# Side chains at a minibinder's interface with a MoaB/Mog protein

The target, a MoaB/Mog domain-containing protein from Corynebacterium: MPQRKAQIIVSSDRILSGEKPNRAGEKAVEILRTHDIDVAPPSIVPEGYTPVDDALRTAVDTGTDIVVVIGGTGIGAANLTPEVTERYIKARLYGLETQVLLRGLESSPKAGLSRGIIGMTDHGGGSLIINCASSTGAVADALGVIAPLLADVFRSRGE

The starting binder, 82 residues long: DLEDLSEEELEDLEDDFEDLEDDLPDFAKSELTAEEAAELQEFYDEYQAAKESGEARSAVLRRLYRNRNFRRYVARYRYYDI

Computed backbone of the complex, before any changes:
């Protein structure tokens, strides 16, 4: 089986400006690499609809197997990652969304405020897109659930 | 009555605590009272002092974790800015 490829997209004005280190993006890279995934350097973009859409389109058009979008999953004005993601999803994985939520709720009831989407851009093909809340711990919660299932996802995709 | 943290849990705790520090002014302002913010700062002061004294990070984190308020602030942070 060819090594799967991942792109991490981090939507954060503070990380982009250098005010904050990209701990969450680096955690995502670390976790995926322990699952034999070829992870590209994180792409750091501004908050908001258009920057996330541009990065997500590039990753999907490049044929990336796994796209992780960190940040923008709350209810704030610039928190539009789920709205961007929804336009790409043909097969939404509501069960994985629920598993991630249950894992996050073990830490905090505020996990219920995350609106993250998980799904495939096509039936029998496409990219797996994963939305994560912005903290390092939230990334670990989501990928801790999903990464062990990636082999099953790609088998179900038709491999 | 707290169970000992596994090595993985300790690593996760360290990640959360250091991640929180990066957001500390905004987190404290939005999520904590002034008294809670001062207490959280005392935890960071203890953590820094332990590092300067050469105490193992695992030892100081296990000690801080025994404090119920420490656990509450770190847990509250994980989904603070989603």
């Amino acid at each position: 089986m060819p090594q799967r490829k991942a792109q991490i997209i981090v939507s954060s004005d503070r990380i982009l400006s250098g005010e904050k280190p990209n701990r969450a993006g680096e955690k995502a890279v670390e976790i995926l690499r322990t699952h034999d995934i070829d992870v590209a350097p994180p792409s750091i973009v501004p908050e908001g609809y258009t920057p996330v859409d541009d990065a997500l389109r590039t990753a999907v058009d490049t044929g990336t197997d796994i796209v992780v979008v960190i940040g923008g999953t709350g209810i704030g004005a610039a928190n539009l990652t789920p709205e961007v993601t929804e336009r790409y999803i043909k097969a939404r994985l509501y069960g994985l969304e629920t598993q991630v939520l249950l894992r996050g709720l073990e830490s905090s009831p505020k996990a219920g405020l995350s609106r993250g989407i998980i799904g495939m851009t096509d039936h029998g093909g496409g990219s797996l897109i994963i939305n994560c809340a912005s903290s390092t711990g939230a990334v670990a919660d989501a990928l801790g659930v999903i990464a062990p299932l990636l082999a099953d996802v790609f088998r179900s995709r038709g491999e | 009555d707290l169970e000992d943290l596994s090595e993985e849990e300790l690593e996760d705790l360290e990640d959360d605590f250091e991640d929180l520090e990066d957001d500390l002014p905004d987190f404290a302002k939005s999520e904590l009272t002034a008294e809670e913010a001062a207490e959280l700062q005392e935890f960071y002061d203890e953590y820094q002092a332990a590092k300067e004294s050469g105490e193992a990070r695992s030892a100081v984190l296990r000690r801080l974790y025994r404090n119920r308020n420490f656990r509450r602030y770190v847990a509250r942070y994980r989904y603070y800015d989603i």

The binder's acidic helix 1 lay against a basic stretch of the target formed by R14, K20, R23 and K27. Its helix 5 and C-terminal tail met a neighbouring surface that included the target's S107, K110, L113 and residues 133 to 141. All structures and binding effects here were computed, and would need confirming by experiment. Each mutant was built on, and compared with, the best design up to that point, called the working design.

## Acidic residues on helices 1 and 2

E18D, in helix 1, was expected to reduce affinity sharply. E18 had formed a salt bridge with the target's R23. Aspartate keeps the charge but is a carbon shorter, so reach may have mattered, though the mutant gave no reliable pose in which to check.

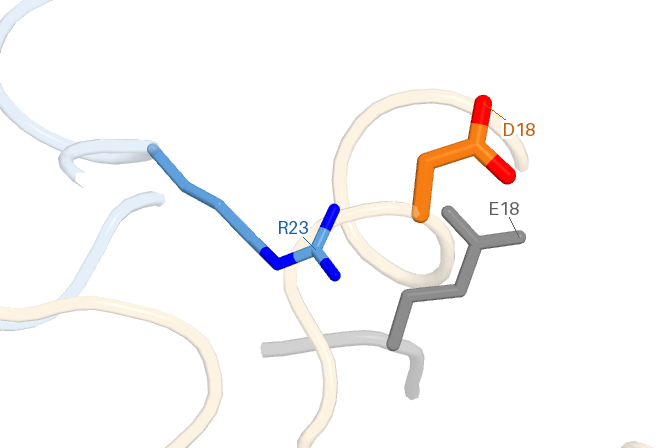
E18D overlaid on the earlier design's pose near R23, with the old side chain gray, the new one orange and the target blue. The close-ups each come from a single predicted structure, whose polar contacts are dashed; the text goes by what most predictions agree on, which may be fewer bonds.

In helix 2, E31H lowered predicted affinity. The glutamate's salt bridge with the target's K110 became a hydrogen bond. A mostly neutral histidine can accept a bond from lysine, but probably could not replace the attraction between opposite charges.

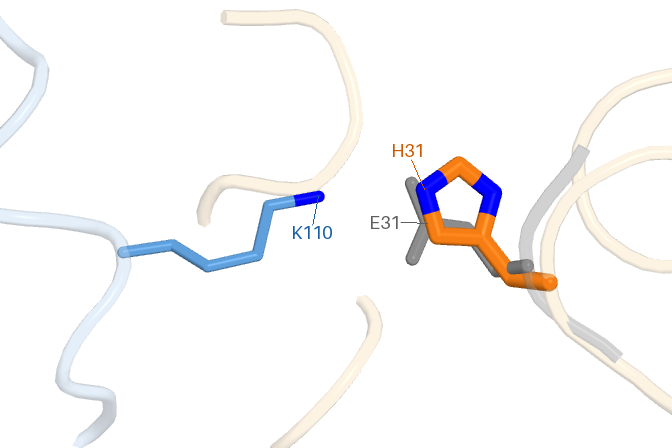
E31H beside the target's K110.

Together, E18N and D22E in helix 1 were expected to weaken binding. The neutral N18 only grazed the target's R23. E22 kept its own salt bridge to R23 and a backbone hydrogen bond to the target's R14, but stopped packing against K20. The binder's D19 also paired with R23, apparently without making up the difference.

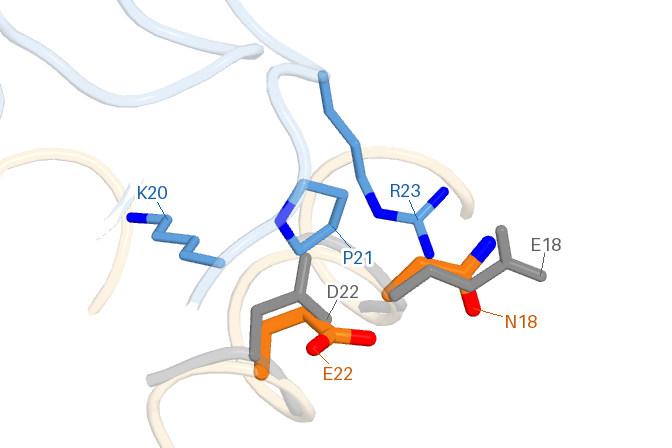
D22E and E18N with the target's K20, P21 and R23.

## The C-terminal segment and helix 1

Y77N in helix 5, combined with I82T at the tail's tip, left predicted affinity about the same. Y77 had only brushed the target, and N77 made no lasting contact. The smaller, polar T82 gave up isoleucine's packing on the target's G74, L113 and S114. New hydrogen bonds from binder residues 75, 76 and 78 may have offset that loss. The starting binder remained the working design.

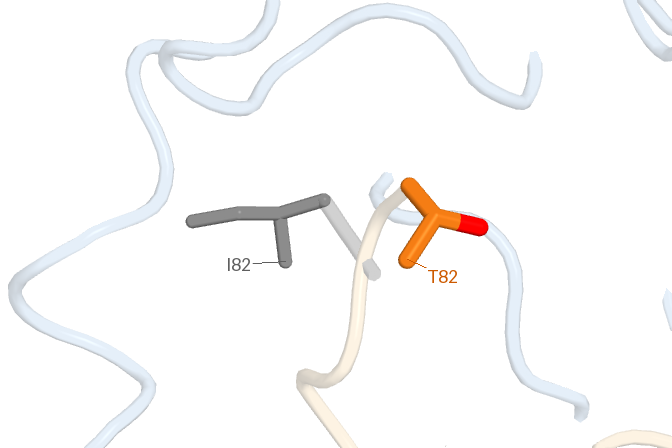
I82T, with the old binder overlaid on the new pose and no target residue near enough to draw.

D15E, in helix 1, also made little difference to expected affinity. The longer acid kept the salt bridge with the target's K27, traded packing on T136 for packing on K27, and approached the like-charged E30. The binder's E18 lost its bridge to R23 here too, so that bridge alone may not explain the result for E18D.

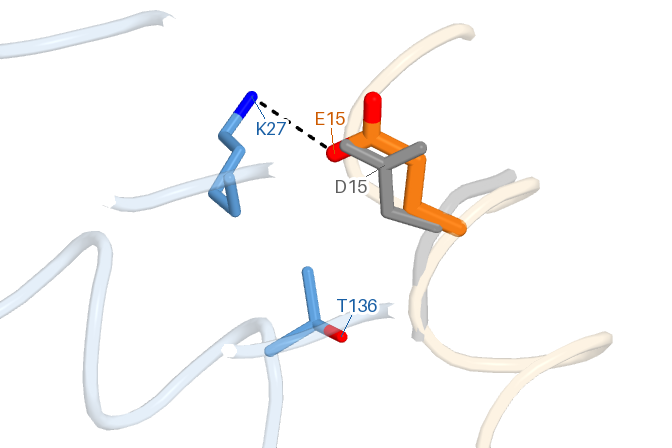
D15E with the target's K27 and T136.

Pairing D23N in helix 1 with R78F in helix 5 brought a large drop in predicted affinity. D23 had formed salt bridges with the target's R14 and K20, while R78 had paired with its D141 and hydrogen-bonded to S107. Both substitutions removed a charge that complemented the target. No dependable pose emerged, and their effects could not be separated.

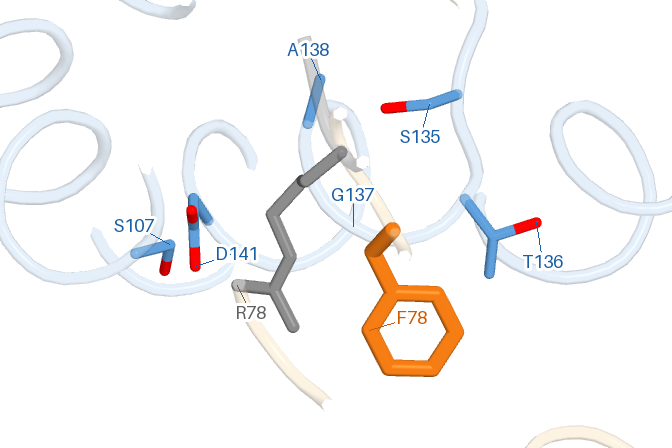
R78F near the target's S107, S135, G137 and D141.

The tail substitution Y80E was expected to reduce affinity. Tyrosine had scarcely contacted the target's K110, and glutamate formed a salt bridge with it. However, the binder's I82 came away from L113 and S114, and its R78 lost the hydrogen bond to S107. The new charge pair may have pulled the tail out of a better arrangement.

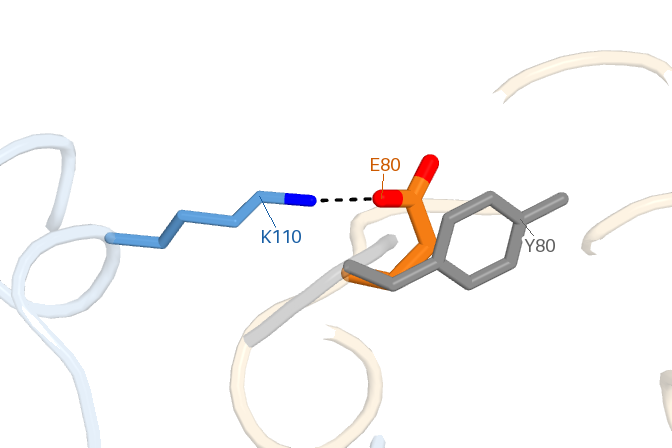
Y80E beside the target's K110.

Predicted affinity also fell with R78H. Histidine kept the backbone hydrogen bond to the target's S135 and still reached D141, but through a hydrogen bond instead of a salt bridge. This suggested that the aspartate prefers a fully charged partner.

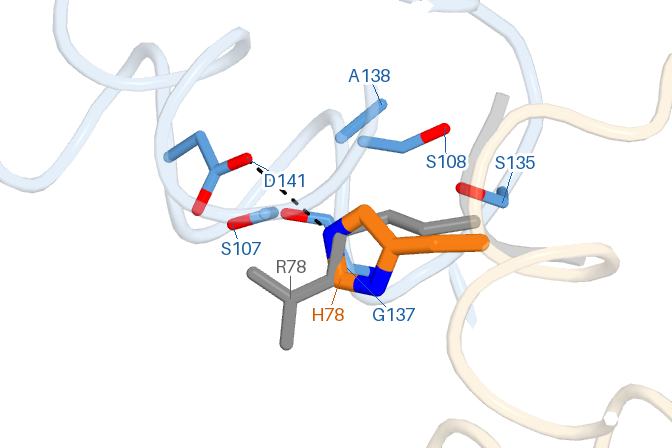
R78H with the target's S107, S135, G137 and D141.

I82L was expected to enhance affinity. Leucine kept the packing on the target's G74, L113 and S114, while its backbone gained hydrogen bonds to G72 and T73. Next door, the binder's D81 settled against the target's S134 with a backbone hydrogen bond. Leucine branches farther from the main chain than isoleucine, which may have let the tail lie closer. This mutant became the working design.

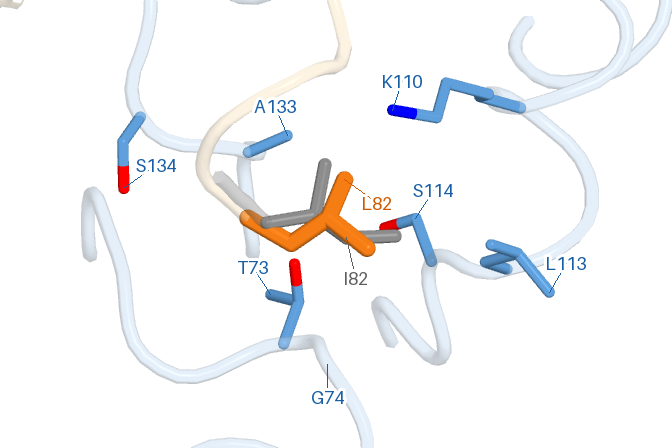
I82L among the target's T73, G74, L113, S114 and S134.

## Binder positions 22, 23 and 75

With D23F and A75M, expected affinity dropped steeply. F23 packed against the target's K20 but could not form aspartate's salt bridges to R14 and K20. In helix 5, M75 packed on the target's S107, which alanine had hardly reached. Losing the acid between basic residues was the likelier cause, although neither substitution was tried alone.

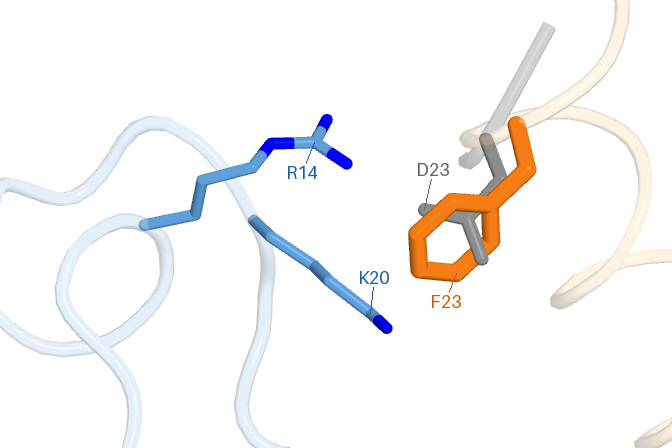
D23F with the target's R14 and K20.

D22A, again with A75M, was predicted to reduce affinity. A22 retained the backbone hydrogen bond to the target's R14 and the packing on K20, but lost the salt bridge to R23 and the packing on P21 and R23. M75 once more rested on S107. The missing carboxylate offered a plausible explanation, though methionine may have contributed.

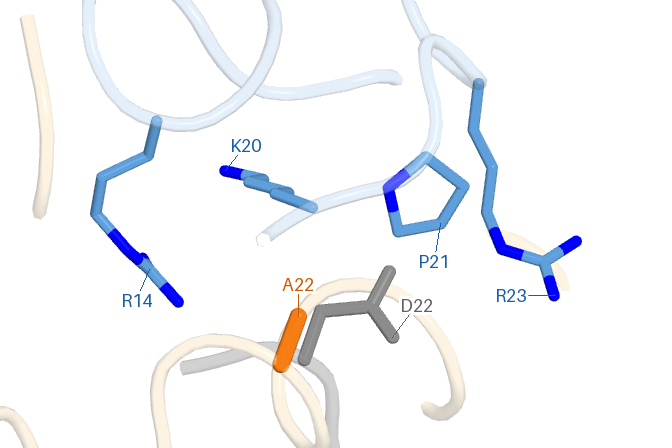
D22A with the target's R14, K20, P21 and R23.

On its own, D22E lowered expected affinity. Despite keeping the charge, E22 lost its packing on the target's K20 and R23, and this time the salt bridge to R23 as well. The binder's D19 took up that bridge but stopped packing on T136. Aspartate's shorter length seemed to fit position 22 better.

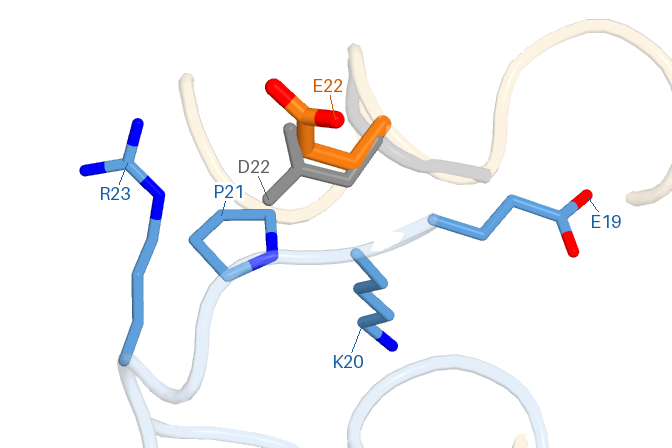
D22E with the target's E19, K20, P21 and R23.

## Helix 5, the tail and position 19

R76L and R78K, both in helix 5, together enhanced predicted affinity. R76 had sat at the edge of contact with the target's K110, and L76 made no persistent contact. K78 preserved the salt bridge to the target's D141 and hydrogen-bonded to S107, despite lying near the positive R103. The binder's D16 also gained a hydrogen bond to T136. Less positive charge near K110, or a better fit for lysine, could have helped, but neither substitution was isolated. Both joined I82L in the working design.

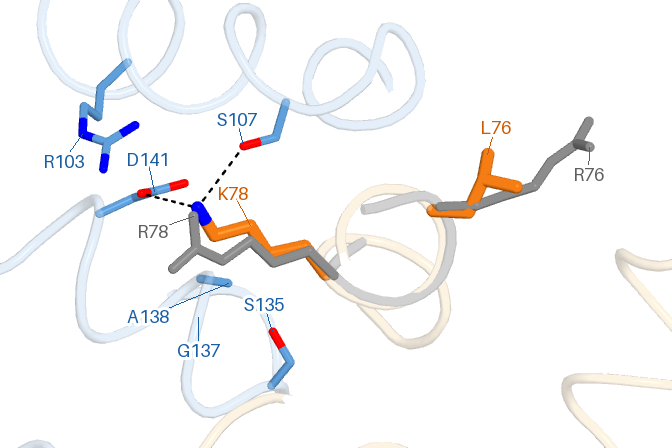
R78K and R76L, with the target's R103, S107, S135 and D141.

The combination of K78R and D81N was expected to reduce affinity. Arginine made all of lysine's contacts and added packing on the target's D141. N81 kept the backbone hydrogen bond to the target's S134 but no longer packed on it, and the binder's D22 stopped packing on R23. These small shifts did not clearly explain the result.

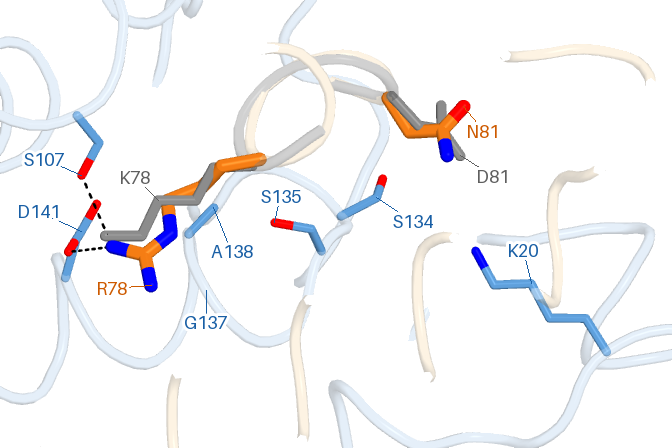
K78R and D81N with the target's K20, S107, S134 and D141.

For K78S with Y80D, the predicted loss of affinity was large, and no trustworthy pose was found. Serine is short and uncharged, so it could not have replaced lysine's salt bridge with the target's D141. An acid at position 80 may have added to the loss, as the earlier Y80E hinted.

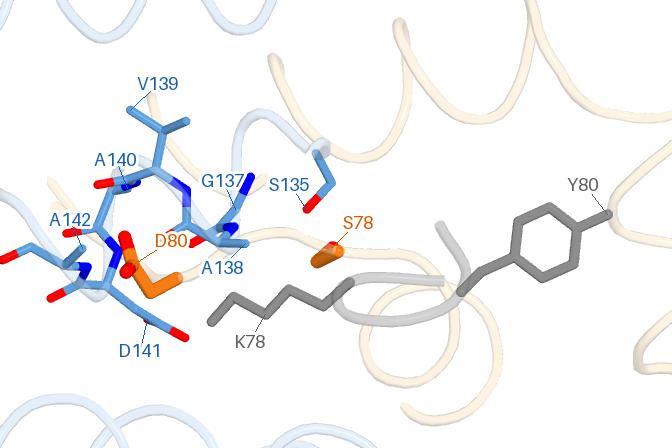
K78S and Y80D overlaid on the earlier design's pose, near the target's S135, G137 and D141.

D19Y, in helix 1, was expected to reduce affinity greatly. Tyrosine still packed on the target's R23 and T136, but lost aspartate's hydrogen bonds to the side chain and backbone of T136. The binder's D12 also lost a salt bridge to K27, while its D26 and D81 found new ones with R14 and K20. The bulky ring probably shifted the helix as well as removing a polar anchor.

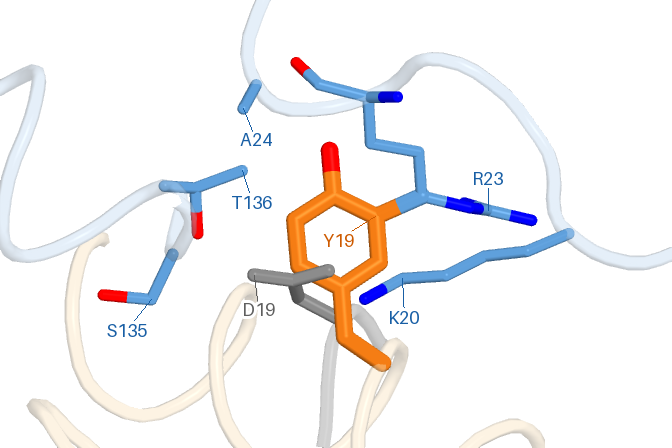
D19Y with the target's K20, R23, S135 and T136.

## The whole interface

The best design carried R76L, R78K and I82L. It was expected to bind far more strongly than the starting binder, and its interface was modelled with confidence.

Its sequence: DLEDLSEEELEDLEDDFEDLEDDLPDFAKSELTAEEAAELQEFYDEYQAAKESGEARSAVLRRLYRNRNFRRYVALYKYYDL

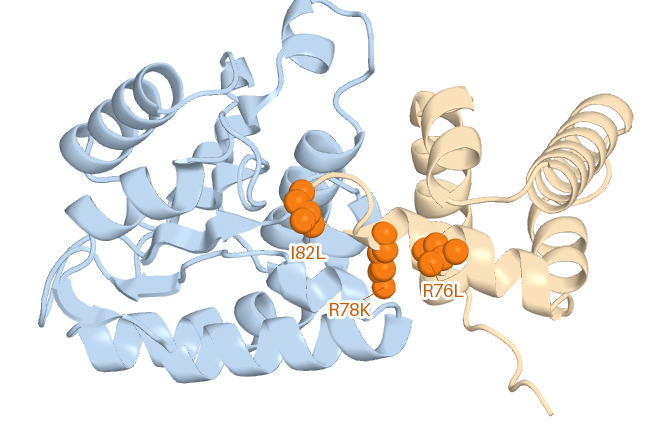
The final complex, with the target pale blue, the binder pale orange and the side chains that differ from the start as orange spheres.

## What this target wants

Facing the target's basic stretch, the predictions favor acids of particular lengths on the binder: glutamate at 18 and aspartate at 22 for R23, and aspartate at 19 for hydrogen bonding to T136. An acid at 23 also appears important for R14 and K20, though it was only replaced alongside other substitutions. Position 15 accepted either acid opposite K27, and glutamate at 31 suited K110.

At the binder's other end, the predictions favor a long, positive side chain at 78 for the target's D141, with lysine there and leucine at 76 the best combination tried. Leucine at 82 packed on L113 and S114 while its backbone bonded to the G72–T73 loop. The binder's Y79 packed broadly across the site, but was never varied.

The predictions argue against aromatic rings in place of the acids at 19 or 23, neutral residues at 78, and an acid at 80. They also caution against assuming that aspartate and glutamate are interchangeable, or that a new salt bridge is worth the packing it displaces.